Shaping a Minibinder Against a Carboxypeptidase

A phenylalanine projects from a helix of our target, a carboxypeptidase, and the helices of a 66-residue minibinder gather around its ring. Nearby, a binder strand pairs with a target strand. Nothing here comes from an assay: structures and effects on binding are all computed predictions.

Target sequence: MIDWTKYPNFTKAEFDCHETGENQMQPRFVEMLQMLRNRYDKPMRITSGYRSPNHSIERKKAKPGTHAHGIAADIYAVGPDKFRLVKLAFECGFTGIGVANNFIHLDCSRERCAIWSY

Starting binder: GKSIFDFDKEDYDRFNEKYFGLFIKEAAGKSRKEREKVARKIIEEHADEMTDEQKRLLLFLVKILA

Co-folded model of the target and the binder:
Amino acid sequence: MIDWTKYPNFTKAEFDCHETGENQMQPRFVEMLQMLRNRYDKPMRITSGYRSPNHSIERKKAKPGTHAHGIAADIYAVGPDKFRLVKLAFECGFTGIGVANNFIHLDCSRERCAIWSY
Amino acid sequence: GKSIFDFDKEDYDRFNEKYFGLFIKEAAGKSRKEREKVARKIIEEHADEMTDEQKRLLLFLVKILA
Repeated sequence: MIDWTKYPNFTKAEFDCHETGENQMQPRFVEMLQMLRNRYDKPMRITSGYRSPNHSIERKKAKPGTHAHGIAADIYAVGPDKFRLVKLAFECGFTGIGVANNFIHLDCSRERCAIWSY
Repeated sequence: GKSIFDFDKEDYDRFNEKYFGLFIKEAAGKSRKEREKVARKIIEEHADEMTDEQKRLLLFLVKILA
């Protein structure tokens, strides 16, 4: 169970699965996000954190994805903020970066780094 | 659809420090078209230093992060 008081810029509720209310975020991943937040030095709006394997998006997958393993988060970002966020995310050790119009997906599921667009 | 670029982290760290960092600084406050010009200028000015993969990655990032 995460001691959320260790992470001054994040709350448990921000990461709860939107469909089930479950939260199985991994402590090391949240720690990485806090380190990123410190370097980014701007508010980070979490648009998606943990997803239960029963979440509608996860049910469509052959197997549960990085959000269902508690090692991913989607962060609101538009325009030039996306460049700075991506640069700092790679510096902080995230290995998967997915780029959408209004959010950046971050995860730590890979040995090799990858960046993609949706 | 989906476009993906993958690579070894060590190679990206060097790229990130030198070329992507420079791009972000020089492109600050510019339009999408002007940011593309900044990236091409960086590639031209550093052509002898940059690998072909690094050049492609910079252009990929500018395209997908627009």

Each round mutates the baseline, the best binder so far, and is judged against it. Mutated residues always belong to the binder, and the partners they touch belong to the target.

Problem 1. Binder I4 lies against target A114 and W116. Is I4V expected to keep, gain or lose binding?

Solution. It is likely to keep it, and the baseline stands. The shorter valine still meets W116, so the contact with A114 appears dispensable.

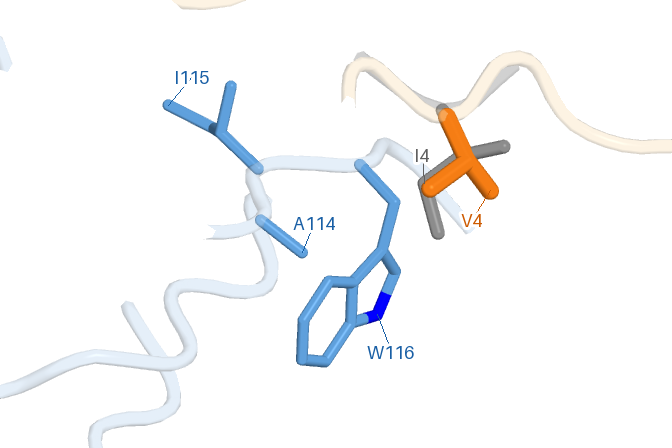
I4V near target A114, I115 and W116, with the old side chain gray, the new one orange and target residues blue. Here and below, any dashes link polar atoms that lie close in one sampled model; a bond that most other predictions lack is treated as absent in the text.

Problem 2. Binder K9 touches target C113, and I24 rests on F83 and K87. Are K9V and I24W tolerated together without loss of affinity?

Solution. No, predicted affinity falls sharply. W24 keeps the same partners, but V9 only grazes C113, and binder L61 leaves target I115. The bulky tryptophan may shift the binder, though either mutation could be responsible.

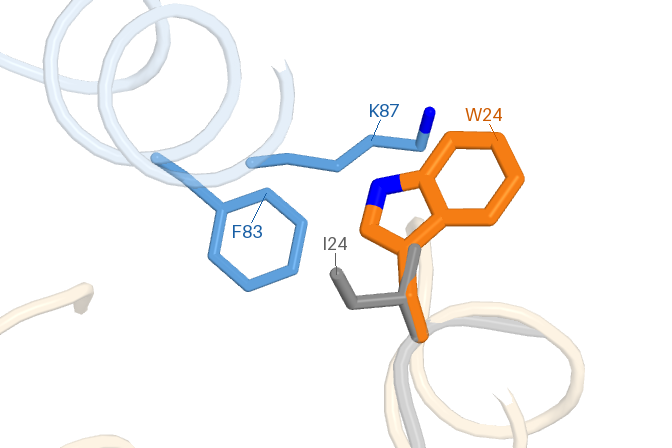
I24W beside target F83 and K87, with the old binder laid onto the new pose.

Problem 3. Binder Y12 leans on target F90. With Y12Q, would the binder hold on more firmly?

Solution. No, far less firmly by prediction, and it can no longer be placed reliably on the target. Glutamine lacks an aromatic face, which suggests that a ring against F90 is an anchor.

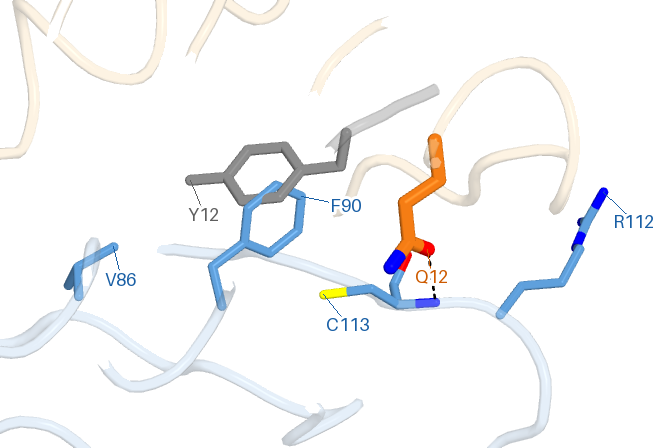
Y12Q with target V86, F90, R112 and C113.

Problem 4. Binder F15 has no lasting contact with the target. What is your best estimate: does F15M strengthen, weaken or preserve binding?

Solution. It preserves it, by this estimate, and is not adopted. Methionine finds no steady partner either, probably explaining the tolerance. Elsewhere, binder D6 gains a salt bridge to target R110 and binder F7 meets A114, without evident benefit.

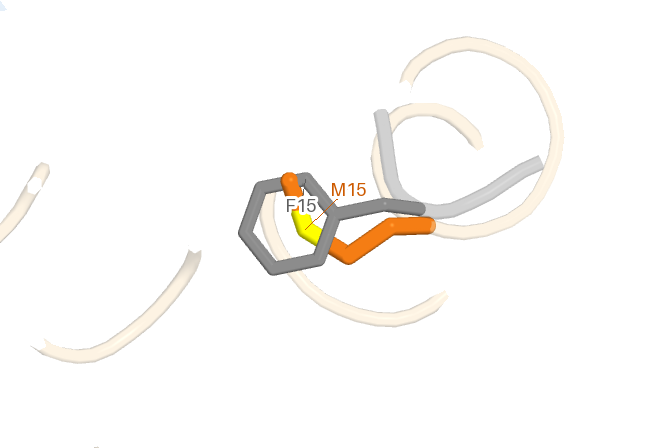
F15M, with no target residue close enough to draw.

Problem 5. Binder F60 covers target I115, while L65 nestles among K82, F83, V86 and V99. What are F60I and L65W likely to do to binding?

Solution. Likely diminish it greatly. No dependable pose emerges. Tryptophan may overfill the leucine's niche, or isoleucine may fall short of I115; we cannot separate the two.

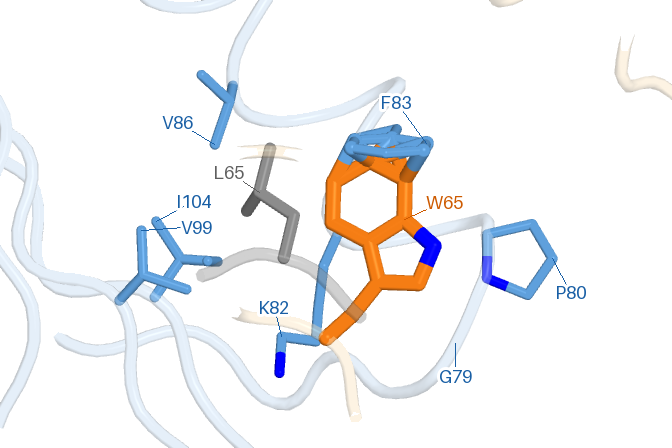
L65W amid target K82, F83, V86 and V99.

Problem 6. Binder I64 touches target V99, I115 and S117, next to L65 in its niche. Should we expect I64W with L65Q to keep, gain or lose binding?

Solution. Expect it to lose binding. W64 makes a backbone hydrogen bond to K82 but gives up I115, and Q65 retains only F83. New contacts from binder F5 and D6 apparently cannot repay the lost nonpolar packing.

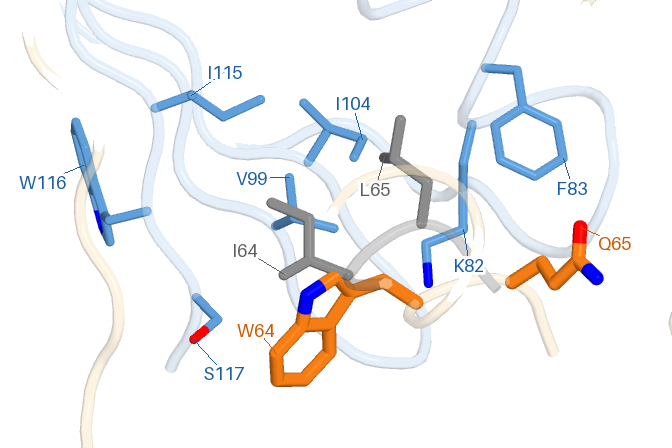
I64W and L65Q with target K82, F83, V99, I115 and S117.

Problem 7. Binder K9 meets target C113, and F20 lies across F83 and K87. Can the binder take K9N and F20W without losing affinity?

Solution. No, the computed loss is large. N9 merely brushes F90 and E111 through C113, while W20 keeps its partners and hydrogen bonds to the F83 backbone. As in round 2, losing K9 coincides with adding a tryptophan, so the cause stays uncertain.

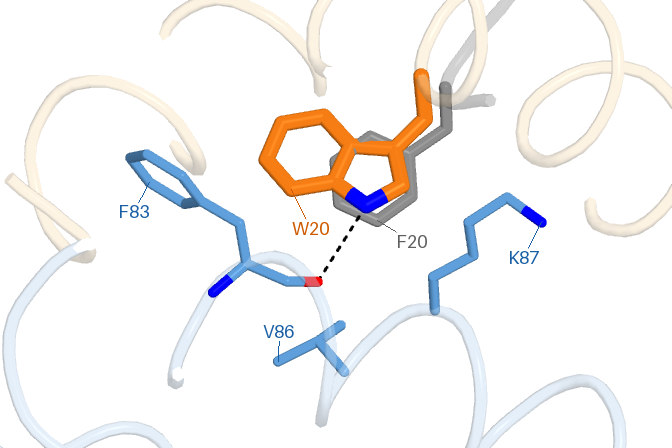
F20W beside target F83, V86 and K87.

Problem 8. Binder Y12 sits on target F90, and L65 among K82, F83, V86 and V99. Would Y12N with L65E give a firmer hold?

Solution. No, the predicted hold is much weaker, with no trustworthy bound arrangement. Removing a ring and putting a charge in a largely nonpolar niche could each be costly.

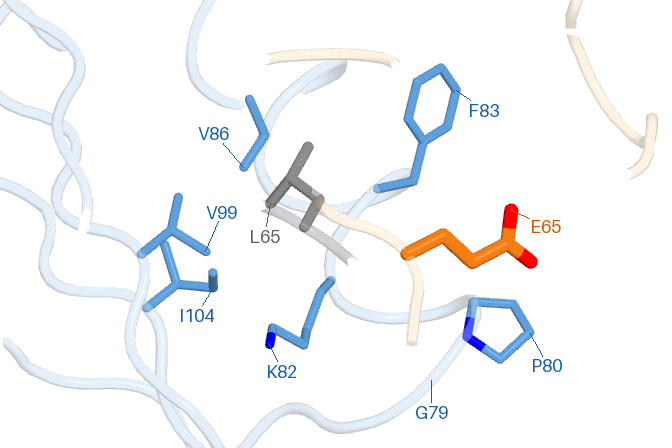
L65E amid target K82, F83, V86 and V99.

Problem 9. Consider binder Y12 on target F90 again. Would you estimate that Y12H strengthens, weakens or preserves binding?

Solution. It weakens it, by this estimate. Histidine still touches F90 and hydrogen bonds to its backbone, but binder F20 loses target F83. A smaller, more polar ring seems a partial substitute for tyrosine, better than glutamine.

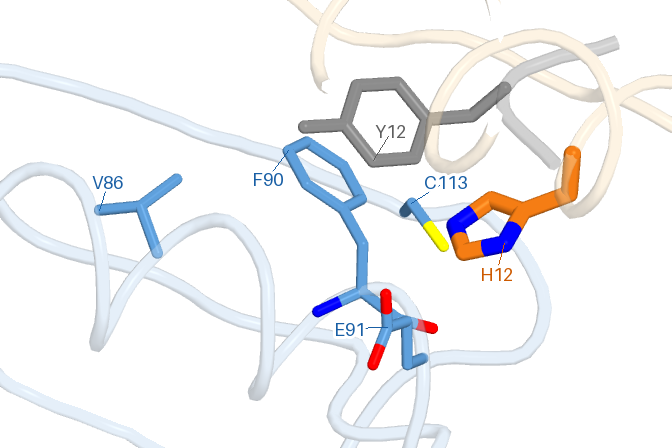
Y12H near target V86, F90, E91 and C113.

Problem 10. Binder Y12 contacts target F90; N16 touches K87 and hydrogen bonds to its backbone and to E91. What will Y12M with N16K probably do to binding?

Solution. Probably diminish it severely. M12 turns to C113, and K16 trades the asparagine's partners for F90. Binder R35, I64 and L65 also lose contacts, suggesting that the whole interface shifts.

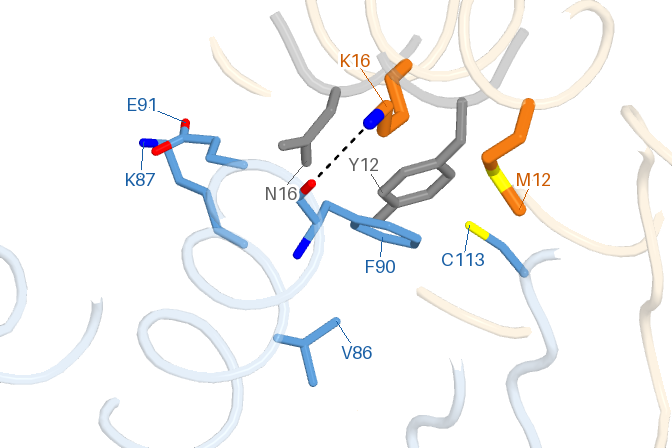
Y12M and N16K with target K87, F90, E91 and C113.

Problem 11. Binder D6 rests against target A114. Is the D6E variant expected to keep, gain or lose binding?

Solution. It is likely to gain binding, and D6E enters the baseline. E6 exchanges the A114 contact for a salt bridge with target R110. The extra methylene probably brings the same charge within easier reach of the arginine.

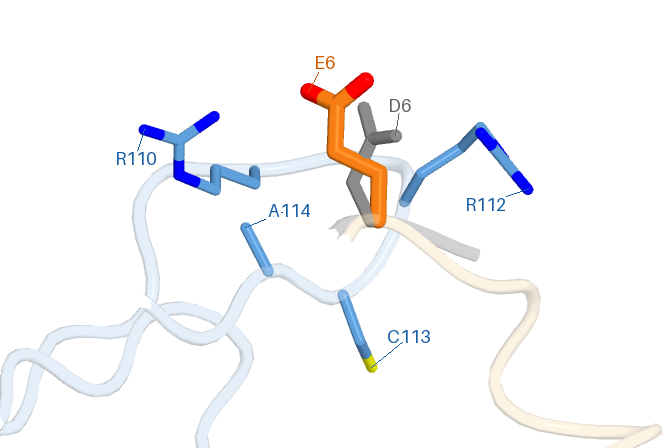
D6E near target R110, R112, C113 and A114.

Problem 12. Binder R35 lies along target F83, and F60 against I115. Are R35I and F60M tolerated without loss of affinity?

Solution. No, modelled affinity drops. I35 has no stable partner, and M60 scarcely reaches I115. Both replacements seem to leave nonpolar target surface less well covered.

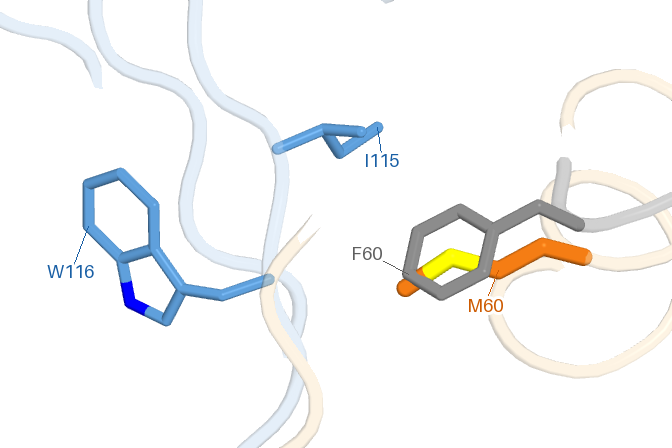
F60M beside target I115 and W116.

Problem 13. Binder F7 touches target F90 and C113, pairing with the latter's backbone, while E53 skims R112. With F7L and E53D, would the binder grip more firmly?

Solution. No, less firmly, as computed. L7 keeps only the backbone bond, D53 has no lasting contact, and binder K9 and I64 lose C113 and I115 respectively. The missing ring is a plausible cause, though it is not tested alone.

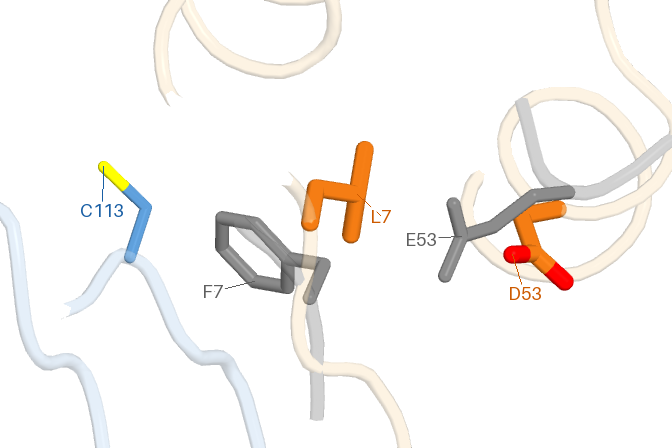
F7L and E53D with target C113, the old binder laid onto the new pose.

Problem 14. Binder E6 pairs with target R110, and I24 touches F83 and K87. By your estimate, does E6G with I24G strengthen, weaken or preserve binding?

Solution. The pair is predicted to weaken it. G6 makes a backbone hydrogen bond to R112 but cannot form the salt bridge, and G24 hardly meets F83. Glycine's flexibility may also loosen the strand and helix.

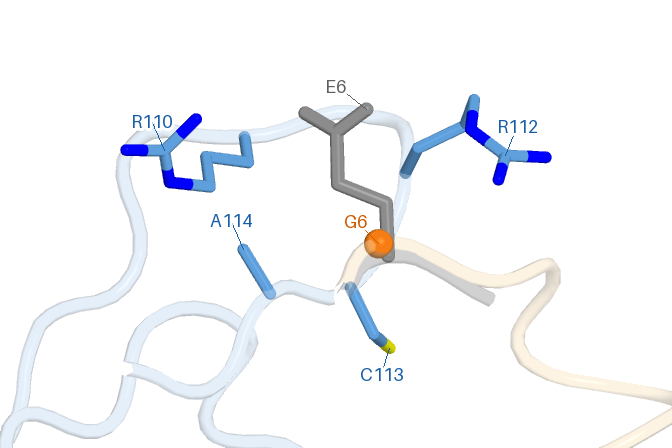
E6G near target R110, R112, C113 and A114.

Problem 15. Binder D48 has no steady partner on the target. What is D48E likely to do to binding?

Solution. Likely nothing, so the baseline stays. E48 also makes no lasting contact, although binder E6 gains a salt bridge to target R112. Lengthening an acid presumably helps only when a partner is within reach.

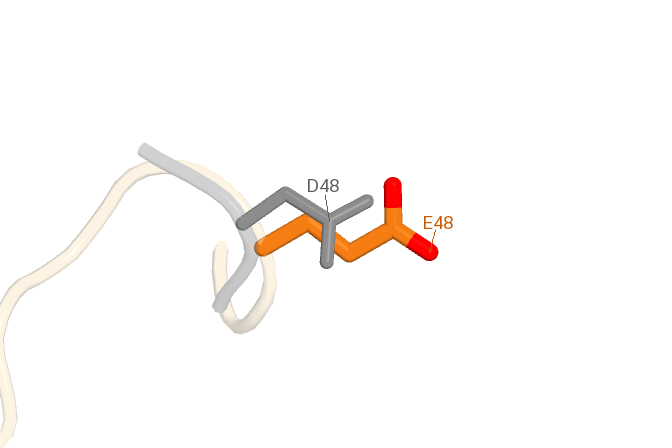
D48E, with no target residue near enough to show.

Problem 16. In this baseline, binder K2 touches target W116, and L61 touches I115. Do we expect K2I with L61A to keep, gain or lose binding?

Solution. We expect a large loss. I2 still meets W116, as binder F60 now does, but A61 falls short of I115. A gap left by the leucine is the likelier explanation, though K2I may contribute.

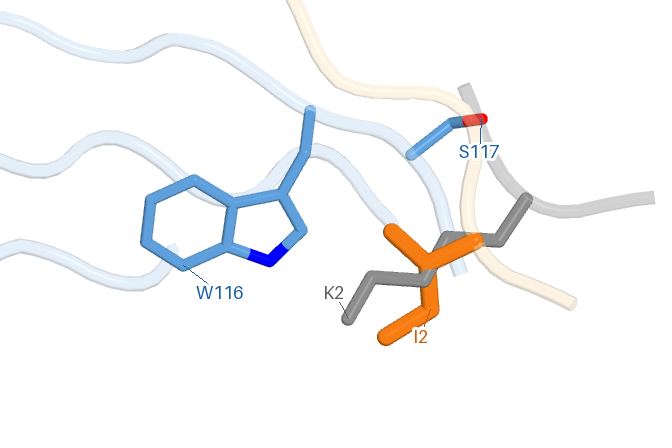
K2I beside target W116 and S117.

Problem 17. Binder K2 lies on target W116, and F20 on F83 and K87. Is K2A with F20Y tolerated without loss of affinity?

Solution. Yes, predicted affinity even improves, and both join the baseline. Y20 keeps the ring's contacts and hydrogen bonds to the F83 backbone, while A2 just grazes S117. Binder S3 gains a hydrogen bond to S117, and binder N16 loses its bond to the K87 backbone. Tyrosine may supply a polar contact without tryptophan's bulk, but neither mutation can be credited alone.

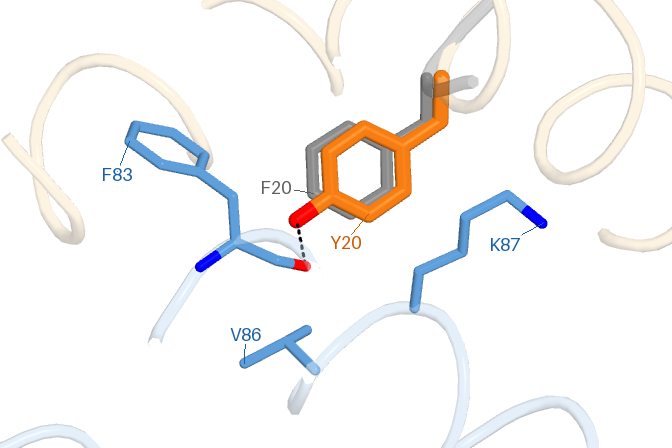
F20Y beside target F83, V86 and K87.

Problem 18. Binder N16 touches target K87 and hydrogen bonds to E91, while F60 covers I115. Would N16L with F60I make the hold firmer?

Solution. No, the modelled hold is far weaker. L16 moves to F90 and cannot hydrogen bond to E91, and I60 loses steady contact. Either loss could matter.

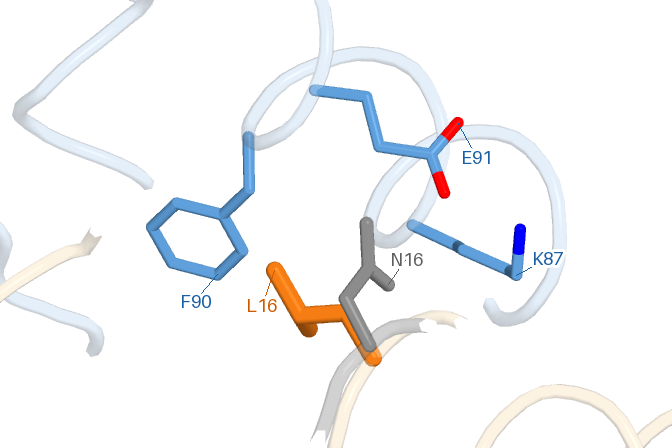
N16L with target K87, F90 and E91.

Problem 19. Binder F5 pairs its backbone with that of target I115. What is your estimate for F5M: stronger, weaker or preserved binding?

Solution. Weaker, by this estimate. The backbone bond survives and binder E6 gains a salt bridge to target R112, so the contacts do not explain the decline.

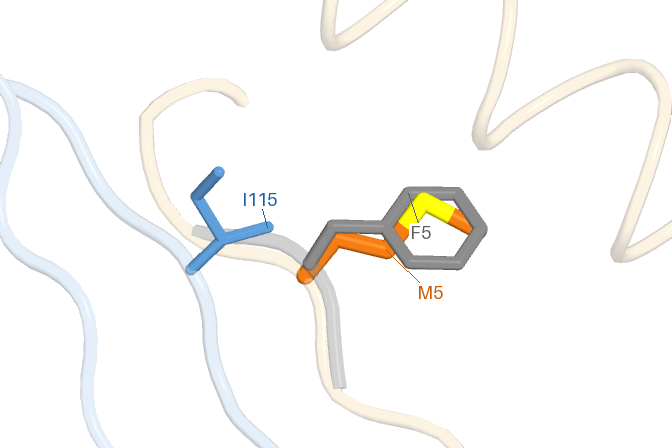
F5M beside target I115.

The best design carries K2A, D6E and F20Y. It is predicted to bind better than the start, and its interface is modelled with confidence.

Final binder: GASIFEFDKEDYDRFNEKYYGLFIKEAAGKSRKEREKVARKIIEEHADEMTDEQKRLLLFLVKILA

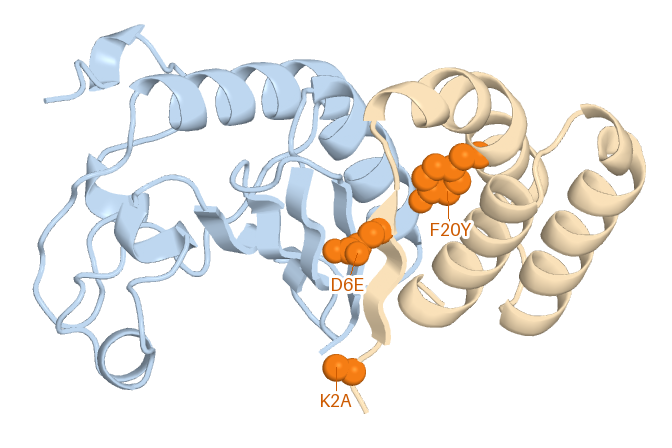
The final complex, target pale blue and binder pale orange, with side chains that differ from the start as orange spheres.

What, then, does this target want? The predictions favor a binder strand whose S3, F5 and F7 pair with the backbones of target S117, I115 and C113. Along it, they accept isoleucine or valine at position 4, prefer phenylalanine to methionine at 5, and favor glutamate at 6 to reach target R110, while binder D8 pairs with R112.

Against the target's helix they favor aromatic rings: binder F7 and Y12 on F90, and Y20, introduced together with A2, on F83 and K87. The evidence is most direct for Y12. The favored design also keeps binder N16 bonded to E91, K9 against C113, and F23, I24 and R35 around F83. Its nonpolar F60, L61 and I64 cover target I115, and its L65 fills the niche by V86 and V99.

The predictions discourage replacing Y12. Less certainly, because those mutations come in pairs, they also discourage replacing K9 or N16, trimming the side chains over target I115, making position 65 polar, and crowding this interface with tryptophan.